# Substitutions in a minibinder against a transglutaminase

The target is a transglutaminase from Pseudomonadota.

Target sequence: MEQVLQTRFGQKPLRVFQAWRQAVATARSLPEPERMQTINDFFNRNLAFVDDQVLWGEVDYWATPLESLGKGGGDCEDFAIAKYFSLIEAGMDSAKLRLTYVKARIGGPDSKVTQAHMVLTYYATPQAEPLVLDNLIGEIRPASRRPDLLPVFSFNRDGVYVPGASTASVDRLSRWKNLMQRMQQQGYYP

Starting binder sequence: GKITRRQMMNLFKEFLKELGGMKPEDRKLLKKIVEKVRKRMKGGKEYSLREIIKEFNIVLDEEGNVPDEVLMAIYAFLSEIYRAMQ

Predicted structure:
């Protein structure tokens, strides 16, 4: 990972990369609530929110954690993706984590304006109310305390989930498959 | 919760009214996929969400390289079907 970072992004991101490696190692030794807080705080503090077209010249590019840290930023998908893989590396059971697409209400409870957004959700058990890790808010909250978010679908390594179904279908998203291939090429292997 | 083919198509018409920002070619492909699913369903039969997902997976296998935007719209539509079944 370090050599790929240096080759692609030079020396500038090396300090944040080393801090990332330390954050993952620290999180591995913590109980799950503190593990999530450590990783959530790390990325919320160390990535700037930047449109993918600005960073990559592409709308909707899904960056690896290495790529996002190399550029120093990303959009909501990139934050959620970086937290997902970092928590798995820190020993979190991947079945407890989902990348969740939502419609986010903008402008208060009476607004009709919504925006597509992605968060990371954590399920302590399959039936538990999920906790929401979001780049927009530093506090990790249960879904019932996020009435601004309407879930649309979620996915993880096991597949795609729609409300009211377990694994809904075989994952077909090309950007997810491409992301997984780049993760492996960069030296990430769970 | 179950719905008929007619109920699914009524939900799809409403879903399309709310769907914004989609390229014309992707919107056309979405309509084509849903129409193929409708043609596979039997009139009058009630379908569970699992059965509807199975029909979508069959059509998606037949289509091949479906753009991610169309796939995401299908997942969003399946979520609307779930909500209608509650």

All structures and binding effects here come from computation rather than measurement.

## Aspartate 68 to alanine

Q: What happens when the binder's fourth helix gives up this carboxylate?

A: The variant is predicted to bind far worse. Asp68 forms a salt bridge with target Arg175 and hydrogen bonds to Ser174 and both residues' backbones. Alanine's side chain can do neither, and no reliable pose emerges. The start remains the working design.

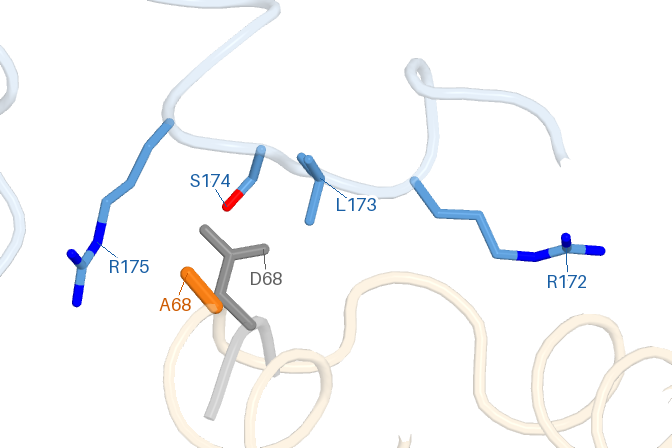
Aspartate 68 to alanine beside target Arg172, Leu173, Ser174 and Arg175, with the old side chain gray, the new orange and target residues blue. Here and below, any dashes link polar atoms that lie close in one sampled model; the discussion ignores those that don't recur across predictions.

## Aspartate 61 to tryptophan, tyrosine 82 to arginine

Q: How does an added ring in helix 3 combine with an added charge in helix 4?

A: The pair is predicted to impair binding and is dropped. Trp61 forfeits a salt bridge to target Arg172. Arg82 gains a hydrogen bond to the backbone of target Pro163 but loses tyrosine's contact with Gly164. Either substitution could be responsible.

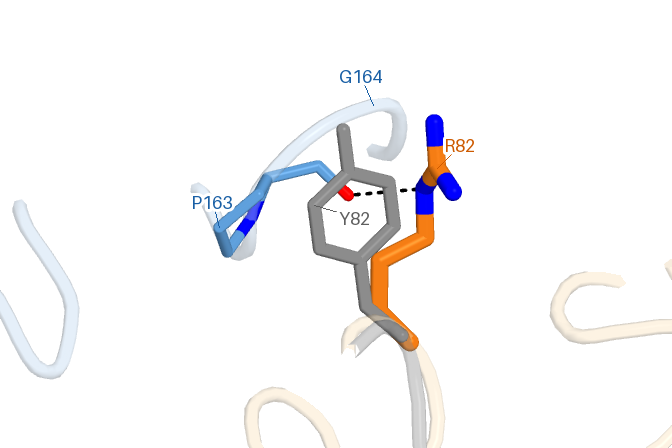
Tyrosine 82 to arginine, with target Pro163 and Gly164.

## Arginine 83 to lysine

Q: Does it matter which positive residue sits near the end of helix 4?

A: The swap is predicted to be harmless. Arginine touches target Leu150 and hydrogen bonds to the Pro151 backbone, while lysine only grazes Pro151, suggesting that arginine's contacts add little. Arg83 stays.

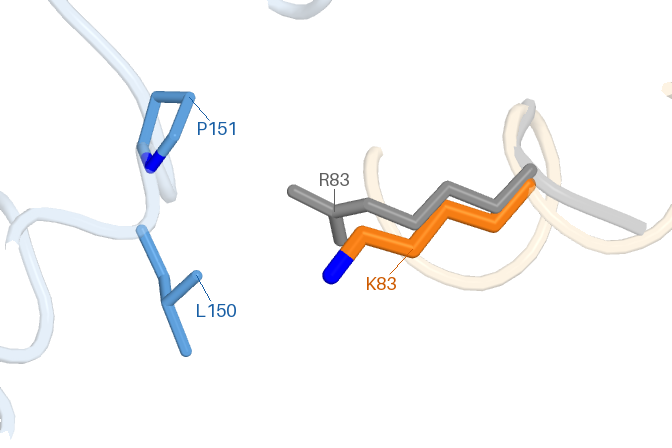
Arginine 83 to lysine, with target Leu150 and Pro151.

## Leucine 71 to tyrosine

Q: What does an aromatic ring do early in helix 4?

A: Predicted binding is about the same. Both side chains lie against target Arg172 and Leu173, so the extra bulk seems tolerated but unrewarded. Leu71 stays.

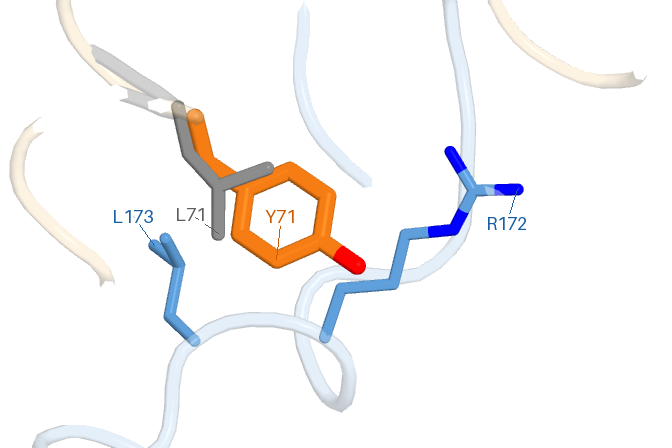
Leucine 71 to tyrosine, with target Arg172 and Leu173.

## Tyrosine 75 to valine

Q: How does a small, branched residue fare midway along helix 4?

A: It is predicted to be harmful. Valine still meets target Phe153 and Val160, but may fill this hydrophobic strand surface less fully. Tyr75 stays.

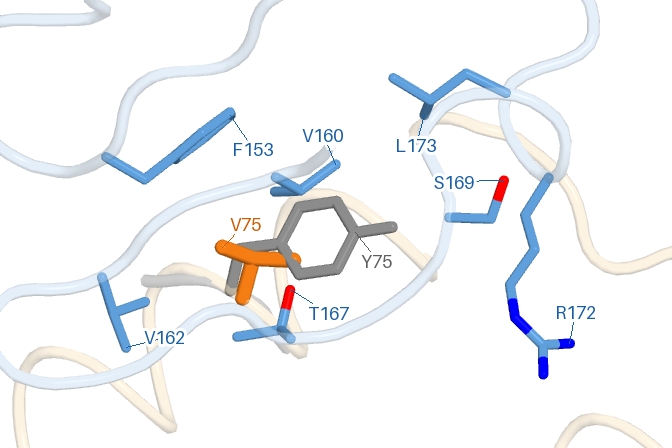
Tyrosine 75 to valine, with target residues including Phe153 and Val160.

## Serine 79 to tryptophan, arginine 83 to methionine

Q: What if two neighboring turns of helix 4 become more hydrophobic?

A: This variant is predicted to bind worse and is set aside. Trp79 reaches target Pro151 but gives up serine's hydrogen bond to the Val152 backbone. Met83 keeps neither of arginine's contacts. The two effects cannot be separated here.

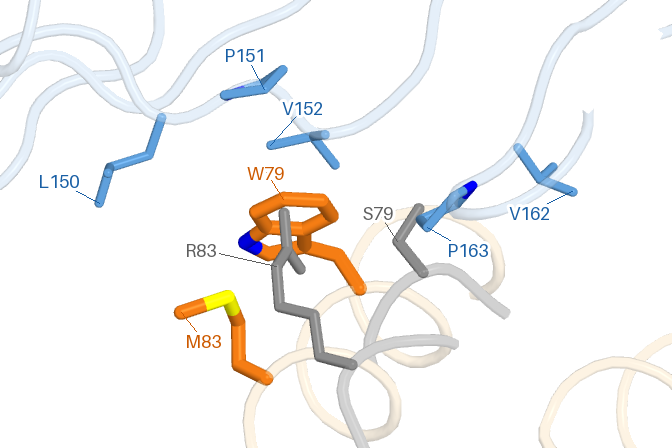
Serine 79 to tryptophan and arginine 83 to methionine, with target Leu150, Pro151, Val152 and Pro163.

## Aspartate 68 to glutamate

Q: What follows from carrying the same charge one carbon farther out?

A: The substitution is predicted to impair binding severely, so Asp68 stays. Glutamate retains the hydrogen bonds and salt bridge, but binder Leu71 and Met72 lose contact with target Leu173, and Met72 also leaves target Trp62. The longer side chain may push the helix out of position.

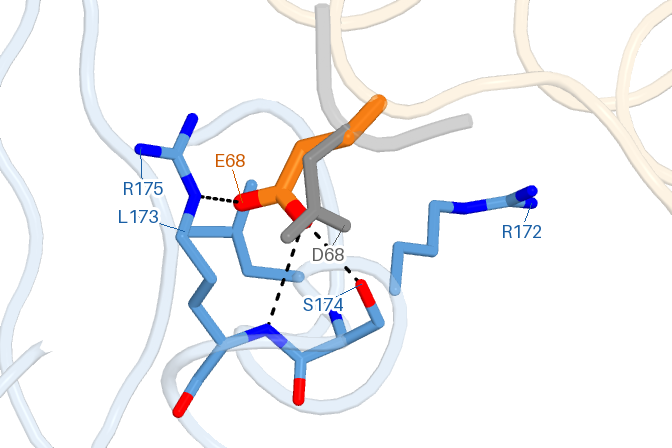
Aspartate 68 to glutamate, with target Arg172 through Arg175.

## Arginine 83 to tyrosine

Q: How does a neutral ring compare with this positive charge?

A: It is predicted to improve binding, and Tyr83 enters the working design. Like arginine, it rests on target Leu150 and hydrogen bonds to the Pro151 backbone. These unchanged contacts do not explain the gain, though a ring may suit the nonpolar neighbors better.

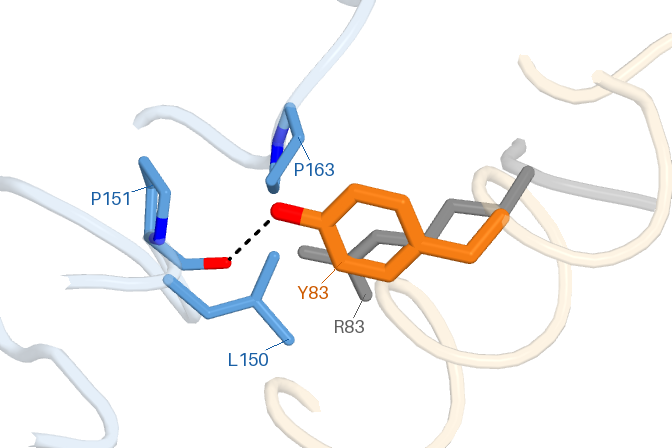
Arginine 83 to tyrosine, with target Leu150, Pro151 and Pro163.

## Tyrosine 75 to valine, alongside Tyr83

Q: How does valine fare in the updated working design?

A: Again it is predicted to bind worse and is not kept. Contact with target Phe153 and Val160 persists while other contacts shift, including binder Leu78 leaving target Val162. Valine may simply be too short.

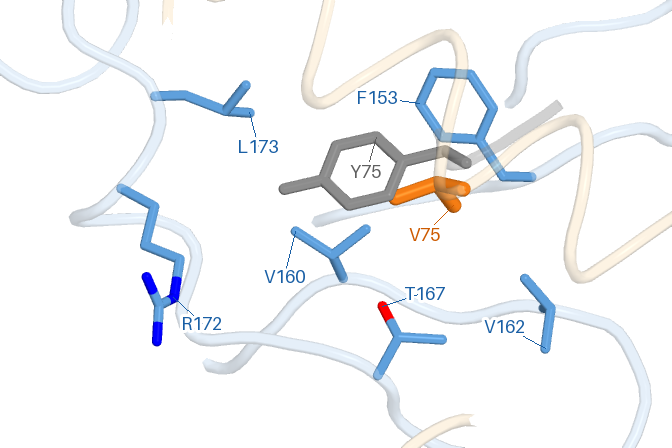
Tyrosine 75 to valine, with target residues including Phe153, Val160 and Val162.

## Leucine 78 to phenylalanine

Q: What comes of enlarging this hydrophobic residue in helix 4?

A: The change is predicted to be harmless, with no clear benefit. Either side chain contacts only target Val162, so the ring apparently finds little more to cover. Leu78 stays.

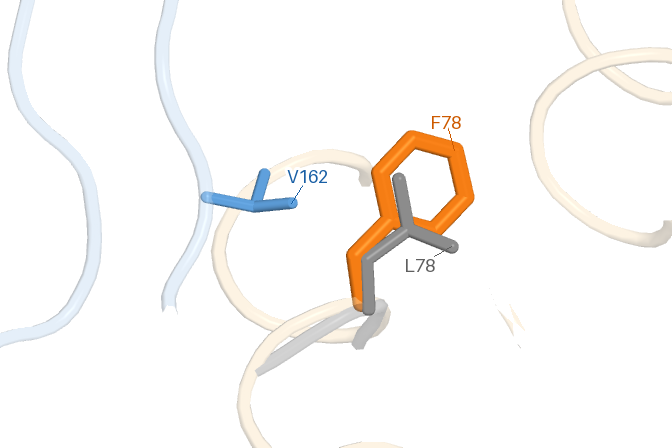
Leucine 78 to phenylalanine, with target Val162.

## Asparagine 57 to leucine, tyrosine 75 to histidine

Q: What if helix 3 loses an amide while helix 4 takes a smaller ring?

A: Together they are predicted to be very harmful and are discarded. Asn57 had hydrogen bonded to target Arg172, and Tyr75 had covered target Phe153 and Val160, but the variant cannot be placed reliably. Losing the amide, putting polar histidine on a hydrophobic patch, or both could explain this.

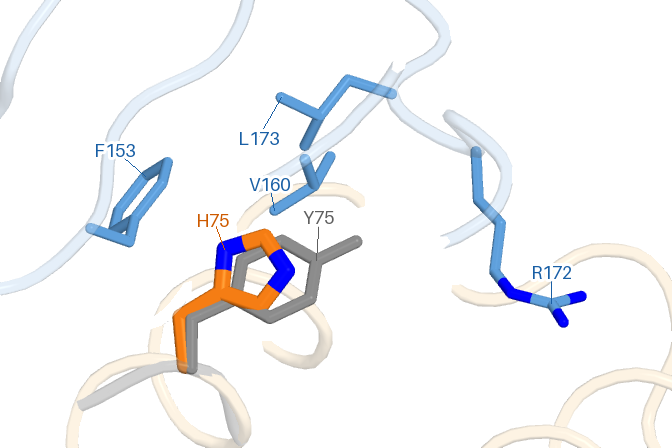
Tyrosine 75 to histidine, overlaid on the earlier design's pose, with target Phe153, Val160, Arg172 and Leu173.

## Valine 37 to alanine, tyrosine 75 to leucine

Q: How does trimming helix 2 combine with an aliphatic residue at position 75?

A: The variant is predicted to bind better, and both substitutions join the working design. Leu75 keeps target Phe153 and Val160 and adds Val162 and Thr167, suggesting a closer fit. Binder residue 37 has no lasting target contact in either form, but neither substitution is tested alone, so credit stays with the pair.

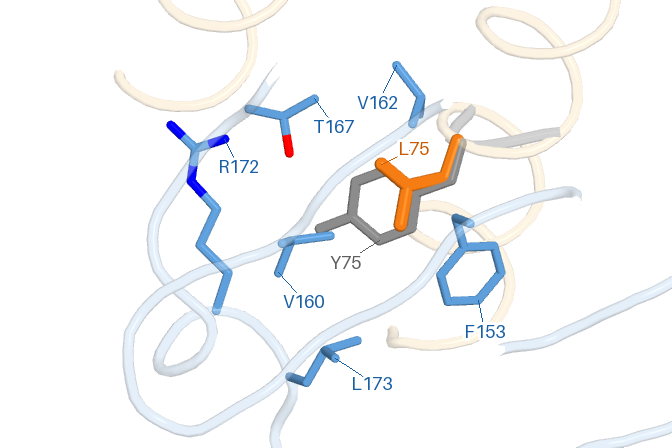
Tyrosine 75 to leucine, with target residues including Phe153, Val160, Val162 and Thr167.

## Aspartate 61 to phenylalanine, aspartate 68 to isoleucine

Q: What happens when two binder acids become hydrophobic?

A: Binding is predicted to be far worse, with no dependable pose, and both aspartates stay. The replacements cannot form the salt bridges to target Arg172 and Arg175. The earlier variants suggest that losing Asp68 could be enough.

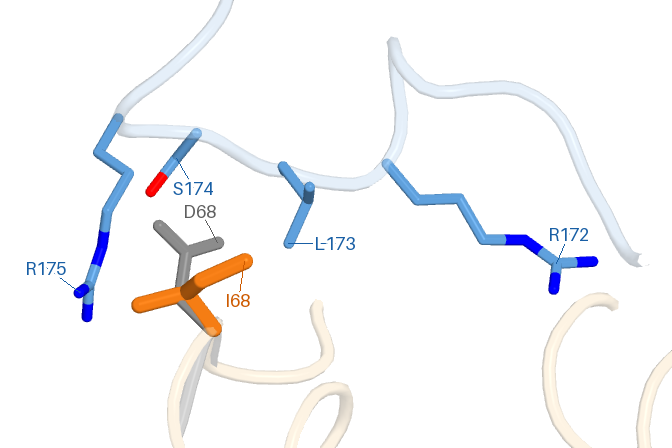
Aspartate 68 to isoleucine, overlaid on the earlier design's pose, with target Arg172 through Arg175.

## Isoleucine 53 to valine, serine 79 to aspartate

Q: What do a shorter residue in helix 3 and a new acid in helix 4 bring?

A: They are predicted to impair binding greatly and are dropped. Val53 still touches target Thr167. Asp79 stays against target Val152 but loses serine's hydrogen bond to its backbone. An unpaired charge in nonpolar surroundings may be costly, though its effect is not isolated.

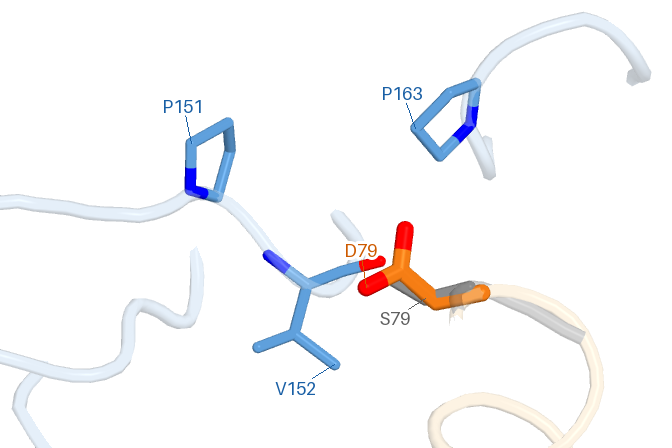
Serine 79 to aspartate, with target Pro151, Val152 and Pro163.

## Tyrosine 82 to threonine

Q: What if this binder position keeps a hydroxyl without the ring?

A: The substitution is predicted to be very harmful, leaving no convincing pose. Tyr82 lies across the target loop at Pro163 and Gly164, where a broad, flat ring probably supplies packing that threonine cannot. Tyrosine stays.

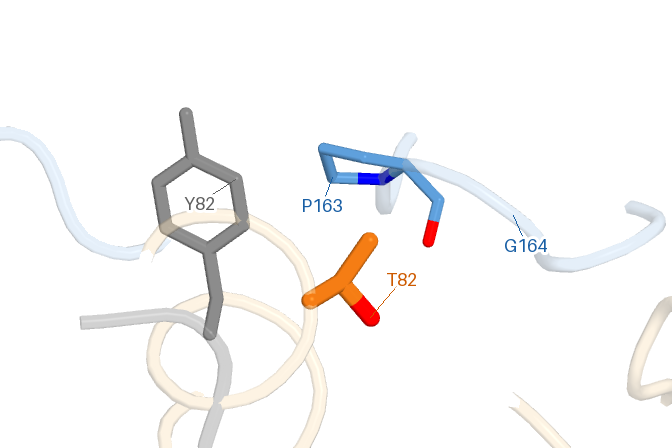
Tyrosine 82 to threonine, with target Pro163 and Gly164.

## Leucine 60 to isoleucine

Q: Does moving a side chain's branch point in helix 3 matter?

A: It is predicted to be helpful, and the working design takes Ile60. Both isomers rest against target Arg172, so the contacts leave the gain unexplained.

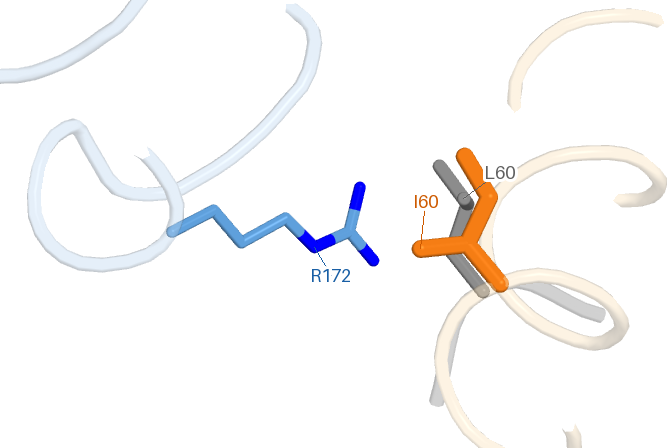
Leucine 60 to isoleucine, with target Arg172.

## Asparagine 57 to glutamate, glutamate 80 to tryptophan

Q: What if helix 3 gains an acid while helix 4 trades one for a ring?

A: The variant is predicted to bind worse and is not kept. Glu57 loses asparagine's hydrogen bonds to target Arg172 and the Thr167 backbone, while Trp80 gives up a salt bridge to target Lys103. Either loss may matter.

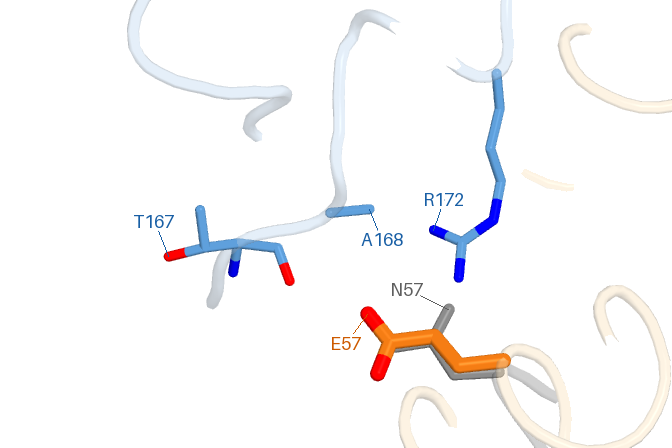
Asparagine 57 to glutamate, with target Thr167, Ala168 and Arg172.

## Glycine 20 to leucine, arginine 50 to histidine

Q: How does the binder respond to changes in a loop and in helix 3?

A: It is predicted to bind far worse, with no trustworthy pose, and neither substitution is kept. Gly20 only brushes target Leu55, and Arg50 skims target Gly164 through Ser166, so contacts explain little. The binder's loop may need glycine's flexibility.

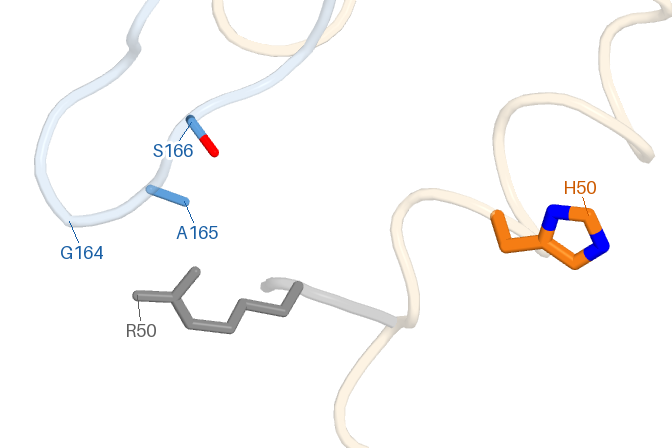
Arginine 50 to histidine, overlaid on the earlier design's pose, with target Gly164, Ala165 and Ser166.

## The final design and what the predictions favor

The best design carries valine 37 to alanine, leucine 60 to isoleucine, tyrosine 75 to leucine and arginine 83 to tyrosine. It is predicted to bind far better than the start, with a confidently modelled interface.

Final sequence: GKITRRQMMNLFKEFLKELGGMKPEDRKLLKKIVEKARKRMKGGKEYSLREIIKEFNIVIDEEGNVPDEVLMAILAFLSEIYYAMQ

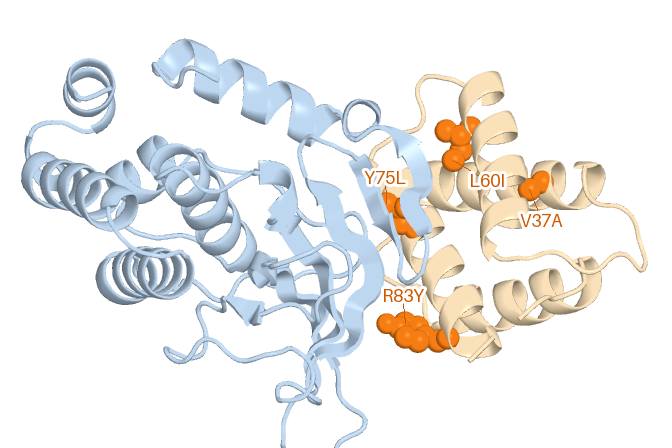
The final complex, with the target pale blue, the binder pale orange and side chains that differ from the start as orange spheres.

The predictions favor precise polar partners from helices 3 and 4 for the target's stretch from Arg172 to Arg175. The clearest is binder Asp68, where length seems to matter as well as charge. Binder Asn57, Asp61 and Glu69 add hydrogen bonds and salt bridges, while Ile60, Leu71 and Met72 supply packing.

Along the target's strands and adjoining loop, the favored binder has leucine at 75 against target Phe153 and Val160, a small neutral serine at 79, and tyrosines at 82 and 83 around target Pro163. Larger rings at 71 and 78 bring no predicted gain. The predictions argue against replacing Asp68, removing the ring at 82 or shrinking 75 to valine. Less certainly, since the evidence comes from paired substitutions, they also disfavor bulk or charge at 79, losing Asn57 or Asp61, and altering Gly20 and Arg50 together.